# A nanobody against bacterial serine acetyltransferase

A lysine next to an aspartate, on a loop of bacterial serine acetyltransferase, marks the site studied here, where charged side chains border hydrophobic strand residues. All structures and binding effects were computed, not measured, and may be mistaken.

Target sequence: MYILRFFYRESSYLFLDSSCSIGKGLFIQQGFSTIVMADLGDNCWINQQVTIGYKDKSGRPKIGNNVRITAGAKVLGNITIGDNVTVGANSVVVKDVPPNCVVVGIPARIIKRDGVTVDEKL

Starting nanobody: QVQLQESGGGLVQAGGSLTLSCAVSGLTDDILLIGWFRQAPGKEREFVAAIIWIVGSTYYTDSVKGRFTISRDNAKNTVFLQMNSLKPEDTAVYYCAAVDLSNDFRLRRADDYAYWGQGTQVTVSS

Backbone model:
Amino acid sequence: MYILRFFYRESSYLFLDSSCSIGKGLFIQQGFSTIVMADLGDNCWINQQVTIGYKDKSGRPKIGNNVRITAGAKVLGNITIGDNVTVGANSVVVKDVPPNCVVVGIPARIIKRDGVTVDEKL
Amino acid sequence: QVQLQESGGGLVQAGGSLTLSCAVSGLTDDILLIGWFRQAPGKEREFVAAIIWIVGSTYYTDSVKGRFTISRDNAKNTVFLQMNSLKPEDTAVYYCAAVDLSNDFRLRRADDYAYWGQGTQVTVSS
């Protein structure tokens, strides 16, 4: 573990804006290189290399409950992410996401809605 | 209006290195994906690499992974393509291109990109 901790220190930082409203049960797995500038609901899960924040001066994201934002994802702008959404790894979300969706890609598209496989633009 | 201007092309021997620059002007608060495409003689433009200006996320086509690095310098409003371990197959005209992230586009589809530079020739000799 000693060698692993040395490498982790060079890239290991997490920024949570103190002005954010964050619900209960936030889980941050390997929270290095991660920036959170958003209001979050309950039971959210955030992986490493995630950026959630402003894209311009119009505002920052509002994140619902039970949202999972996976490694490398970017969620940007004055947008709403509905409850039970999963943002796929390395995806870029700049538009509102309805509840109960899985979104992936650049720009992100809905690939699952209410458990059903789809291919819909946001 | 966004305008793109490439520079840095030239002749280089196989195994060599070259750095391309794309000067970006007219940039506003919009989120842009800025990328490189290349076109070999008699072929369609193909995606090489892209970077998201505001967050620095990078994307590469498989044939250049590990050899090419895309980066940005916000102070100079410039995107760079560092090309290492060049092969004759990399010979092409390289174009800088851009698209707004809020548009519907596909990363690898040249027709979906709204802004283009003039191109810069890269020639890799055996």
């Amino acid at each position: 573990m000693y060698i692993l901790r040395f490498f982790y220190r060079e890239s290991s930082y997490l920024f949570l804006d103190s002005s954010c409203s964050i619900g209960k049960g936030l889980f941050i797995q390997q929270g290095f290189s991660t920036i959170v500038m958003a209001d979050l609901g309950d039971n959210c899960w955030i992986n490493q290399q995630v950026t959630i924040g402003y894209k311009d001066k119009s505002g920052r994201p509002k994140i619902g409950n039970n949202v999972r934002i996976t490694a490398g994802a970017k969620v940007l702008g004055n947008i709403t992410i509905g409850d039970n959404v999963t943002v796929g790894a390395n995806s870029v979300v700049v538009k509102d996401v309805p509840p109960n969706c899985v979104v992936v890609g650049i720009p992100a598209r809905i690939i699952k809605r209410d458990g059903v496989t789809v291919d819909e633009k946001l | 209006q966004v305008q793109l201007q490439e520079s840095g092309g030239g002749l280089v021997q196989a195994g060599g290195s070259l750095t391309l620059s794309c000067a970006v002007s007219g940039l506003t608060d919009d989120i842009l994906l800025i990328g490189w495409f290349r076109q070999a003689p008699g072929k369609e433009r193909e995606f090489v690499a892209a970077i998201i200006w505001i967050v620095g996320s990078t994307y590469y086509t498989d044939s250049v992974k590990g050899r090419f690095t895309i980066s940005r310098d916000n102070a100079k409003n410039t995107v760079f393509l560092q090309m290492n371990s060049l092969k004759p197959e990399d010979t092409a005209v390289y174009y800088c291109a851009a698209v707004d992230l809020s548009n519907d586009f596909r990363l690898r589809r040249a027709d979906d990109y709204a802004y283009w530079g003039q191109g810069t020739q890269v020639t890799v000799s055996s």

Numbering is sequential along each chain, not by an antibody scheme. Each step edited the nanobody and was compared with the parent sequence, the best design up to that point.

## Arg108Ser + Arg109Asn + Ala114Lys

Arg108Ser + Arg109Asn + Ala114Lys was predicted to bind worse. None of these CDR3 residues had steadily touched the target, and the variant could not be placed reliably, so the contacts left the loss unexplained.

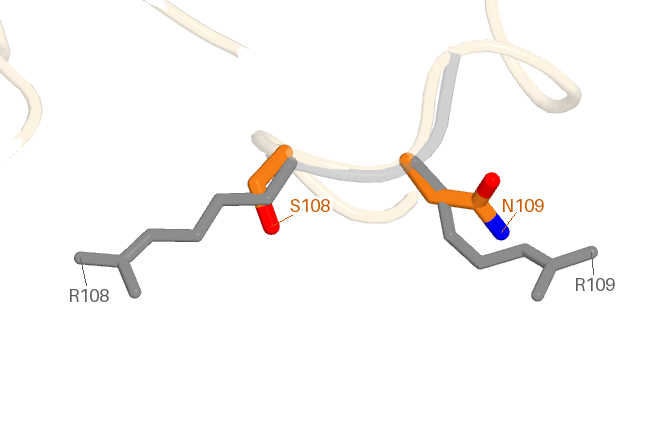
Arg108Ser + Arg109Asn on the parent's pose, with no target residue near enough to draw (throughout, old side chains are gray, new ones orange and target residues blue). Here and below, any dashes link polar atoms that lie close in one sampled model; the description keeps to bonds found in a majority of the models.

## Ser102Glu + Phe105Gln

With Ser102Glu + Phe105Gln, predicted affinity was lower and the binding geometry uncertain. In CDR3, Ser102 had made a backbone hydrogen bond to target Lys95, while Phe105 lay against target Ile106 and Pro107. Polar glutamine may suit that hydrophobic patch poorly.

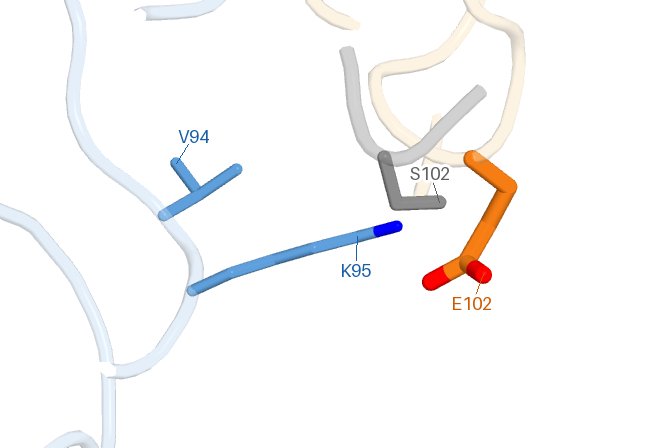
Ser102Glu beside target Val94 and Lys95.

## Ser102Asp

Ser102Asp alone reduced predicted binding. An acid near target Lys95 might seem favorable, but no dependable complex emerged to show a replacement for the serine's hydrogen bond. The starting sequence was retained.

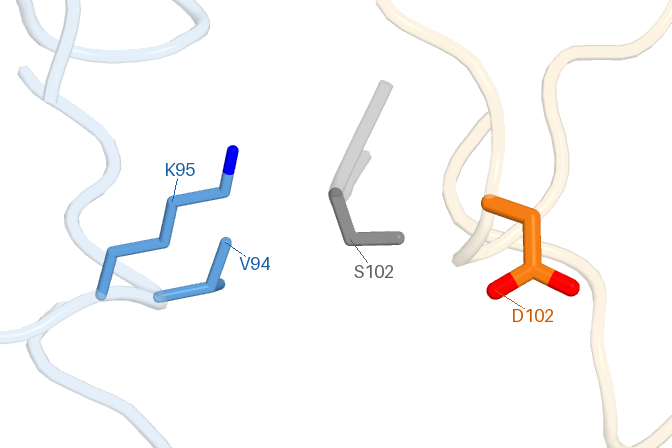
Ser102Asp on the parent's pose, with target Val94 and Lys95.

## Tyr59Phe + Ser102Thr + Asp104Asn

Predicted affinity decreased with Tyr59Phe + Ser102Thr + Asp104Asn, and the orientation was unresolved. CDR2 Tyr59, which had rested on target Ile106, lost its hydroxyl, and position 102 gained a methyl. Neutralizing Asp104 may have mattered, since it had formed a salt bridge with target Arg109.

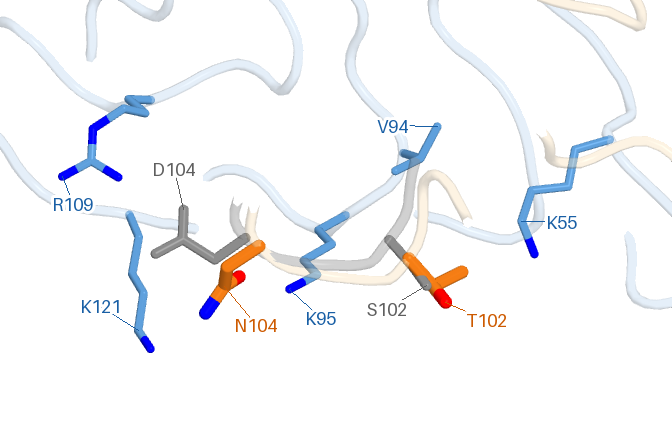
Ser102Thr + Asp104Asn on the parent's pose, near target Lys55, Lys95, Arg109 and Lys121.

## Asp30Trp + Tyr59Val + Ala114Glu

Asp30Trp + Tyr59Val + Ala114Glu was predicted to bind far better and became the parent sequence. The smaller Val59 only grazed target Ile106, positions 30 (CDR1) and 114 made no steady contact before or after, and nanobody Asp29 lost its salt bridge to target Lys57. These changes did not explain the gain, and no single edit could be credited.

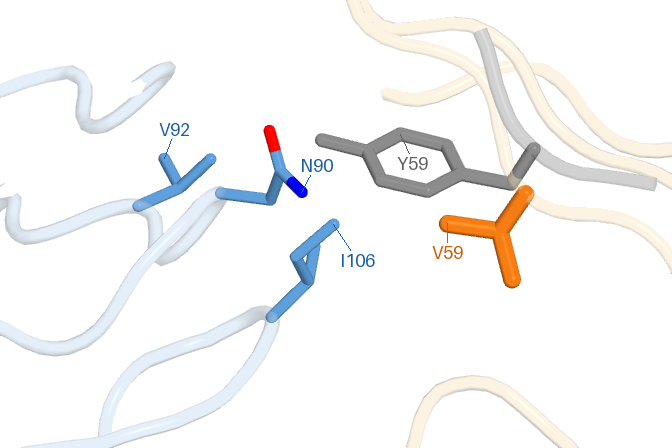
Tyr59Val near target Asn90, Val92 and Ile106.

## Asp104Trp

Asp104Trp greatly reduced predicted binding. In the new parent sequence, Asp104 formed salt bridges with target Lys95 and Lys121. A bulky, neutral indole cannot pair with those charges, which probably explained the loss, though the variant had no reliable placement.

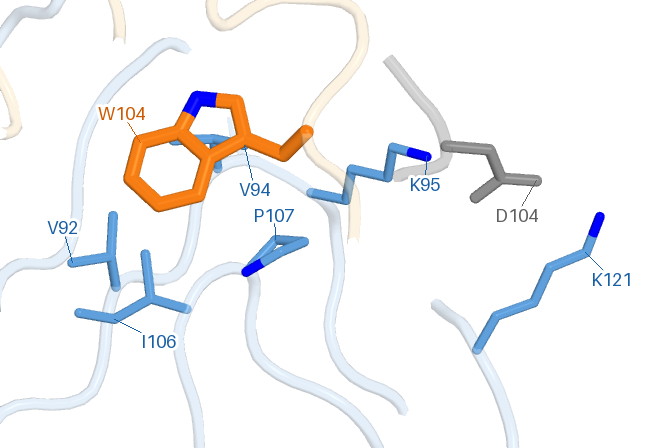
Asp104Trp on the parent's pose, near target Lys95, Pro107 and Lys121.

## Trp53Val + Ile54Leu + Ser102Asp

Predicted affinity was much lower for Trp53Val + Ile54Leu + Ser102Asp, whose position remained uncertain. In CDR2, Trp53 had no steady contact, but Ile54 had nestled against target Lys55 and Leu76, where leucine's different branching may fit less well. Ser102 had only brushed target Lys55, Val94 and Lys95.

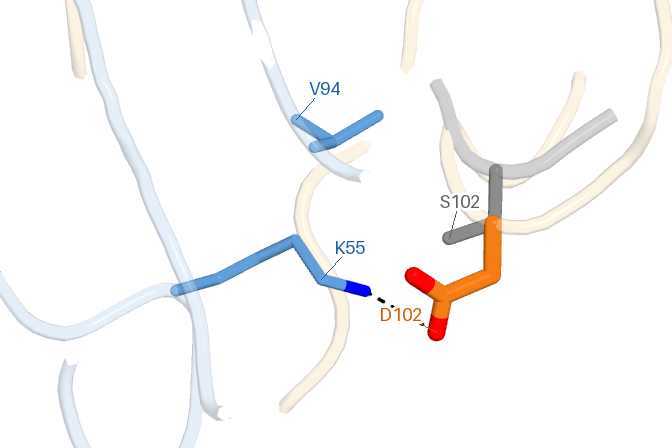
Ser102Asp beside target Lys55 and Val94.

## Ile31Arg + Ser102Tyr + Leu107Val

Ile31Arg + Ser102Tyr + Leu107Val was predicted to bind far worse, with no well-defined complex. CDR1 Ile31 had leaned on target Lys55, which could repel an arginine, and tyrosine may have crowded position 102. CDR3 Leu107 had only skimmed target Ile106.

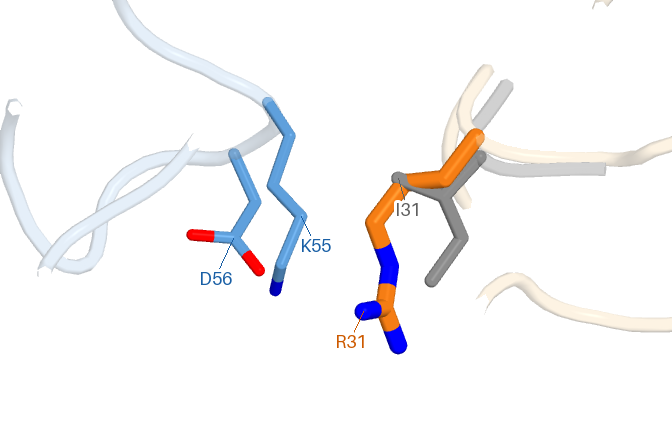
Ile31Arg on the parent's pose, with target Lys55 and Asp56.

## Ile31Leu + Ile52Leu + Leu101Gly

Ile31Leu + Ile52Leu + Leu101Gly sharply decreased predicted affinity and left the geometry unsettled. The original residues had packed against target Lys55, Val92 and Val94, respectively. Reshaping the isoleucines and deleting a CDR3 side chain plausibly weakened this nonpolar fit.

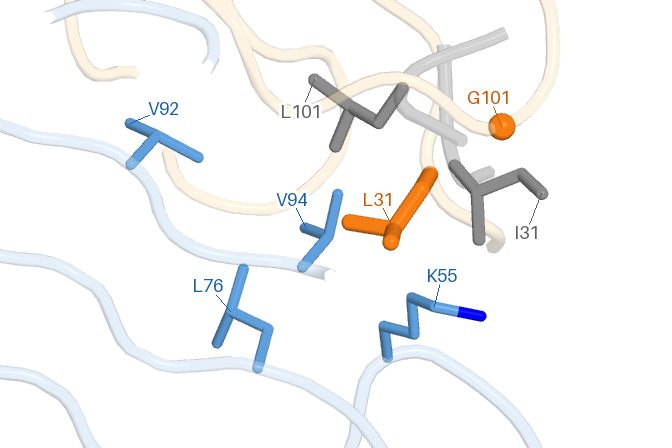
Ile31Leu + Leu101Gly on the parent's pose, with target Lys55, Leu76, Val92 and Val94.

## Val55Leu + Ser57Arg + Leu101Phe

For Val55Leu + Ser57Arg + Leu101Phe, predicted binding was greatly reduced and the placement doubtful. CDR2 Val55 had sat against target Lys74 and Leu76, and Leu101 against target Val94; larger residues may not have fitted. Arg57 also put positive charge where serine had grazed target Lys74.

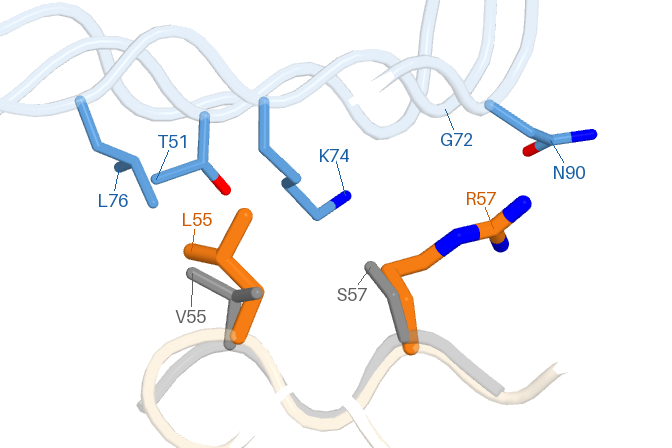
Val55Leu + Ser57Arg on the parent's pose, near target Lys74, Leu76 and Asn90.

## Ile54Leu + Ser102Asp

Ile54Leu + Ser102Asp was predicted to bind worse. Asp102 gained a salt bridge with target Lys55, albeit near the like-charged target Asp56. However, Leu54 lost the isoleucine's contacts with target Lys55 and Leu76, and Leu101 no longer rested on target Val94. The lost packing apparently outweighed the new ion pair.

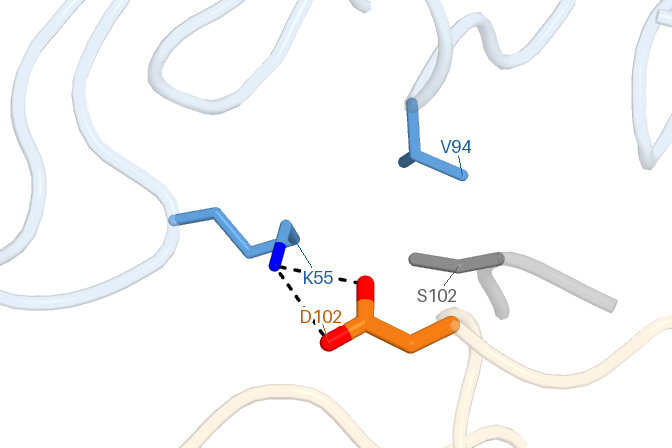
Ser102Asp with target Lys55 and Val94.

## Leu101Arg + Phe105Val

Predicted affinity fell steeply with Leu101Arg + Phe105Val, which found no dependable orientation. Leu101 had covered target Val94 and Phe105 target Pro107. Putting a charge on the first hydrophobic contact and shrinking the second could each have been costly.

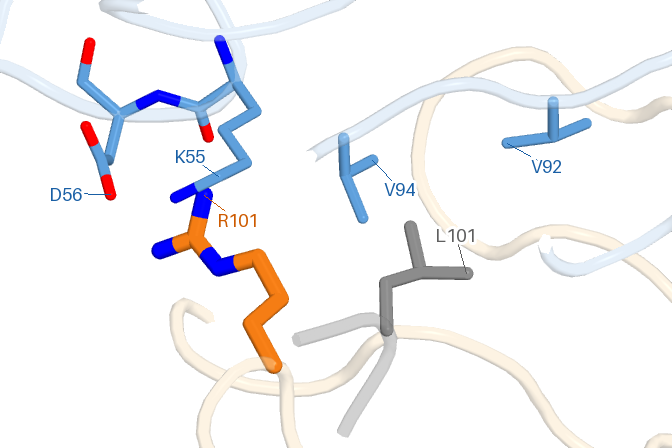
Leu101Arg on the parent's pose, with target Lys55, Asp56, Val92 and Val94.

## Ile31Thr + Asn103Gly

Ile31Thr + Asn103Gly improved predicted binding, and both edits were carried forward. Thr31 packed against target Lys55 as isoleucine had, and CDR3 Gly103, like asparagine, just reached target Lys95. These similar contacts gave no explanation, although threonine's polarity or glycine's backbone freedom might have helped.

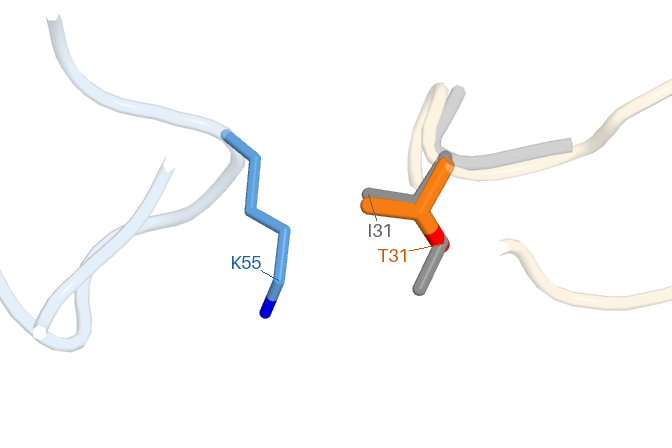
Ile31Thr beside target Lys55.

## Ser102Asp

On this parent sequence, Ser102Asp increased predicted affinity and was kept. The serine's hydrogen bond to target Lys55 became a salt bridge, joined by a backbone hydrogen bond to target Lys95, despite the nearby target Asp56. The same edit had lowered predicted affinity in the starting nanobody, suggesting that the intervening edits had positioned this residue to exploit Lys55.

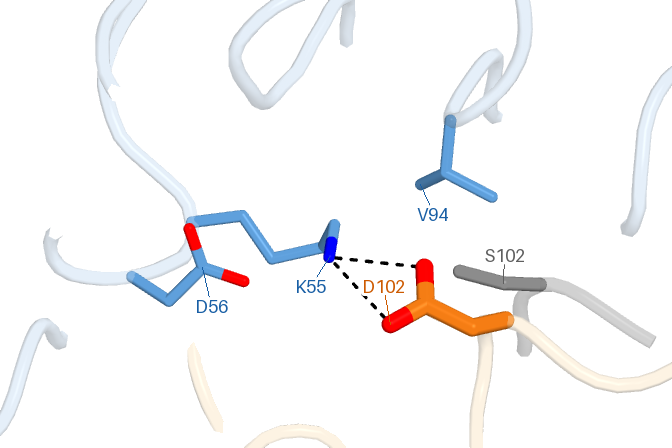
Ser102Asp among target Lys55, Asp56 and Val94.

## Thr31Ile + Ile54Leu

Thr31Ile + Ile54Leu was predicted to bind far worse and could not be located reliably. Thr31 had touched target Lys55, while Ile54 had packed against target Phe6 and Lys55 and shared a main-chain hydrogen bond with target Tyr8. Every variant containing Leu54 had lower predicted affinity, implicating side-chain shape, though that edit was never tested alone.

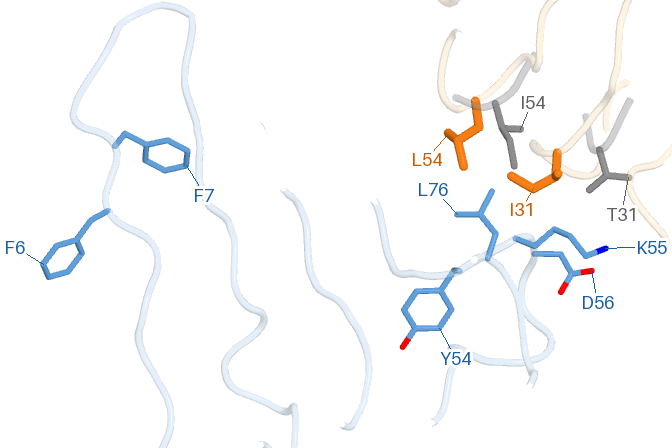
Thr31Ile + Ile54Leu near target Phe6, Phe7, Lys55 and Leu76.

## Trp30Asp + Asp102Ser + Gly103Thr

Predicted affinity was far lower with Trp30Asp + Asp102Ser + Gly103Thr. Ser102 kept the backbone hydrogen bond to target Lys95 but lost the salt bridge to target Lys55, probably part of the cost. Thr103 brushed target Pro107 instead of Lys95, and position 30 still made no steady contact.

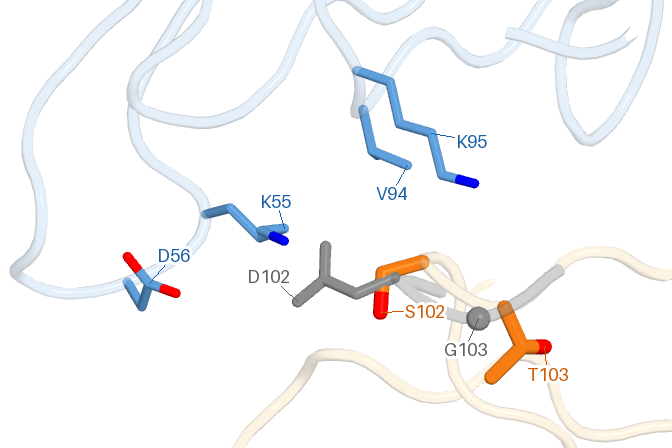
Asp102Ser + Gly103Thr with target Lys55, Asp56, Val94 and Lys95.

## Asp104Tyr + Phe105Leu + Leu107Tyr

Asp104Tyr + Phe105Leu + Leu107Tyr greatly reduced predicted binding and left the complex ill defined. Tyrosine removed the charge that had paired with target Lys121, echoing Asp104Trp. Leucine replaced the ring resting on target Pro107, and Tyr107 added bulk where leucine had lightly touched target Ile106 and Pro107.

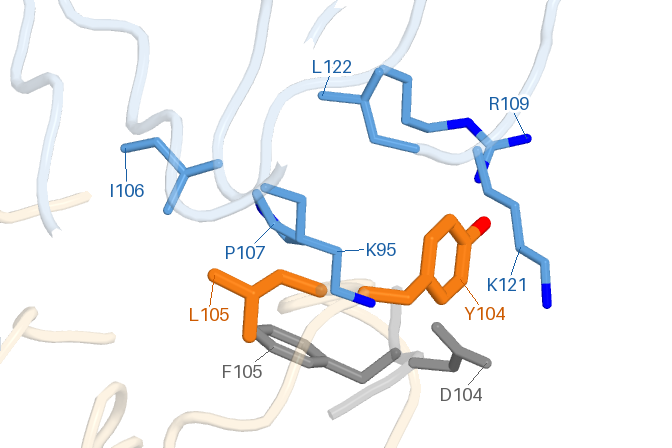
Asp104Tyr + Phe105Leu on the parent's pose, near target Lys95, Pro107, Arg109 and Lys121.

## The resulting design and its site

The best design carried Asp30Trp + Ile31Thr + Tyr59Val + Ser102Asp + Asn103Gly + Ala114Glu. It was predicted to bind far better than the starting nanobody, with a confidently modelled interface.

Final nanobody: QVQLQESGGGLVQAGGSLTLSCAVSGLTDWTLLIGWFRQAPGKEREFVAAIIWIVGSTVYTDSVKGRFTISRDNAKNTVFLQMNSLKPEDTAVYYCAAVDLDGDFRLRRADDYEYWGQGTQVTVSS

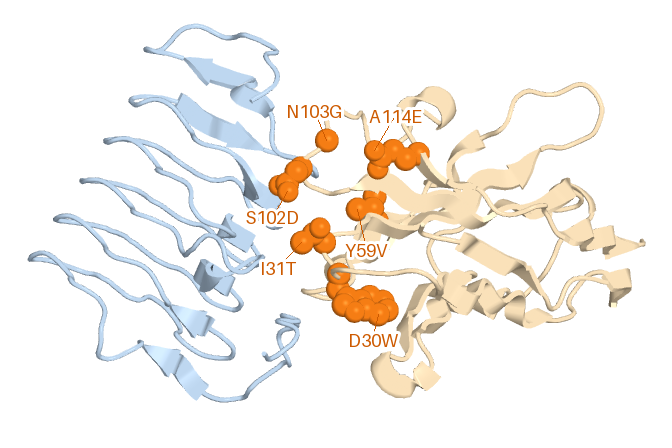
The final complex, with the target pale blue, the nanobody pale orange and side chains differing from the start as orange spheres.

The predictions favored a nonpolar CDR2 surface: Ile52 on target Val92, Ile54 on target Phe6 and Lys55 with a main-chain bond to Tyr8, and Val55 on target Tyr8, Lys74 and Leu76. CDR3 extended it with Leu101 on target Val94 and aromatic Phe105 on target Pro107. These preferences came from combined edits, so individual contributions remained uncertain.

Around this surface, the predictions favored acids facing lysines: Asp104 at target Lys121 and, only in the later background, Asp102 at target Lys55. The small Thr31 and Gly103 were favored as a pair. Nanobody Arg106, never edited, bridged to target Asp119 despite lying against target Arg109. The changes to avoid, by these predictions, were neutralizing position 104, placing arginine near the target's lysines, and resizing or rebranching the hydrophobic residues at 52, 54, 55, 101 and 105, even with a swap as modest as isoleucine to leucine.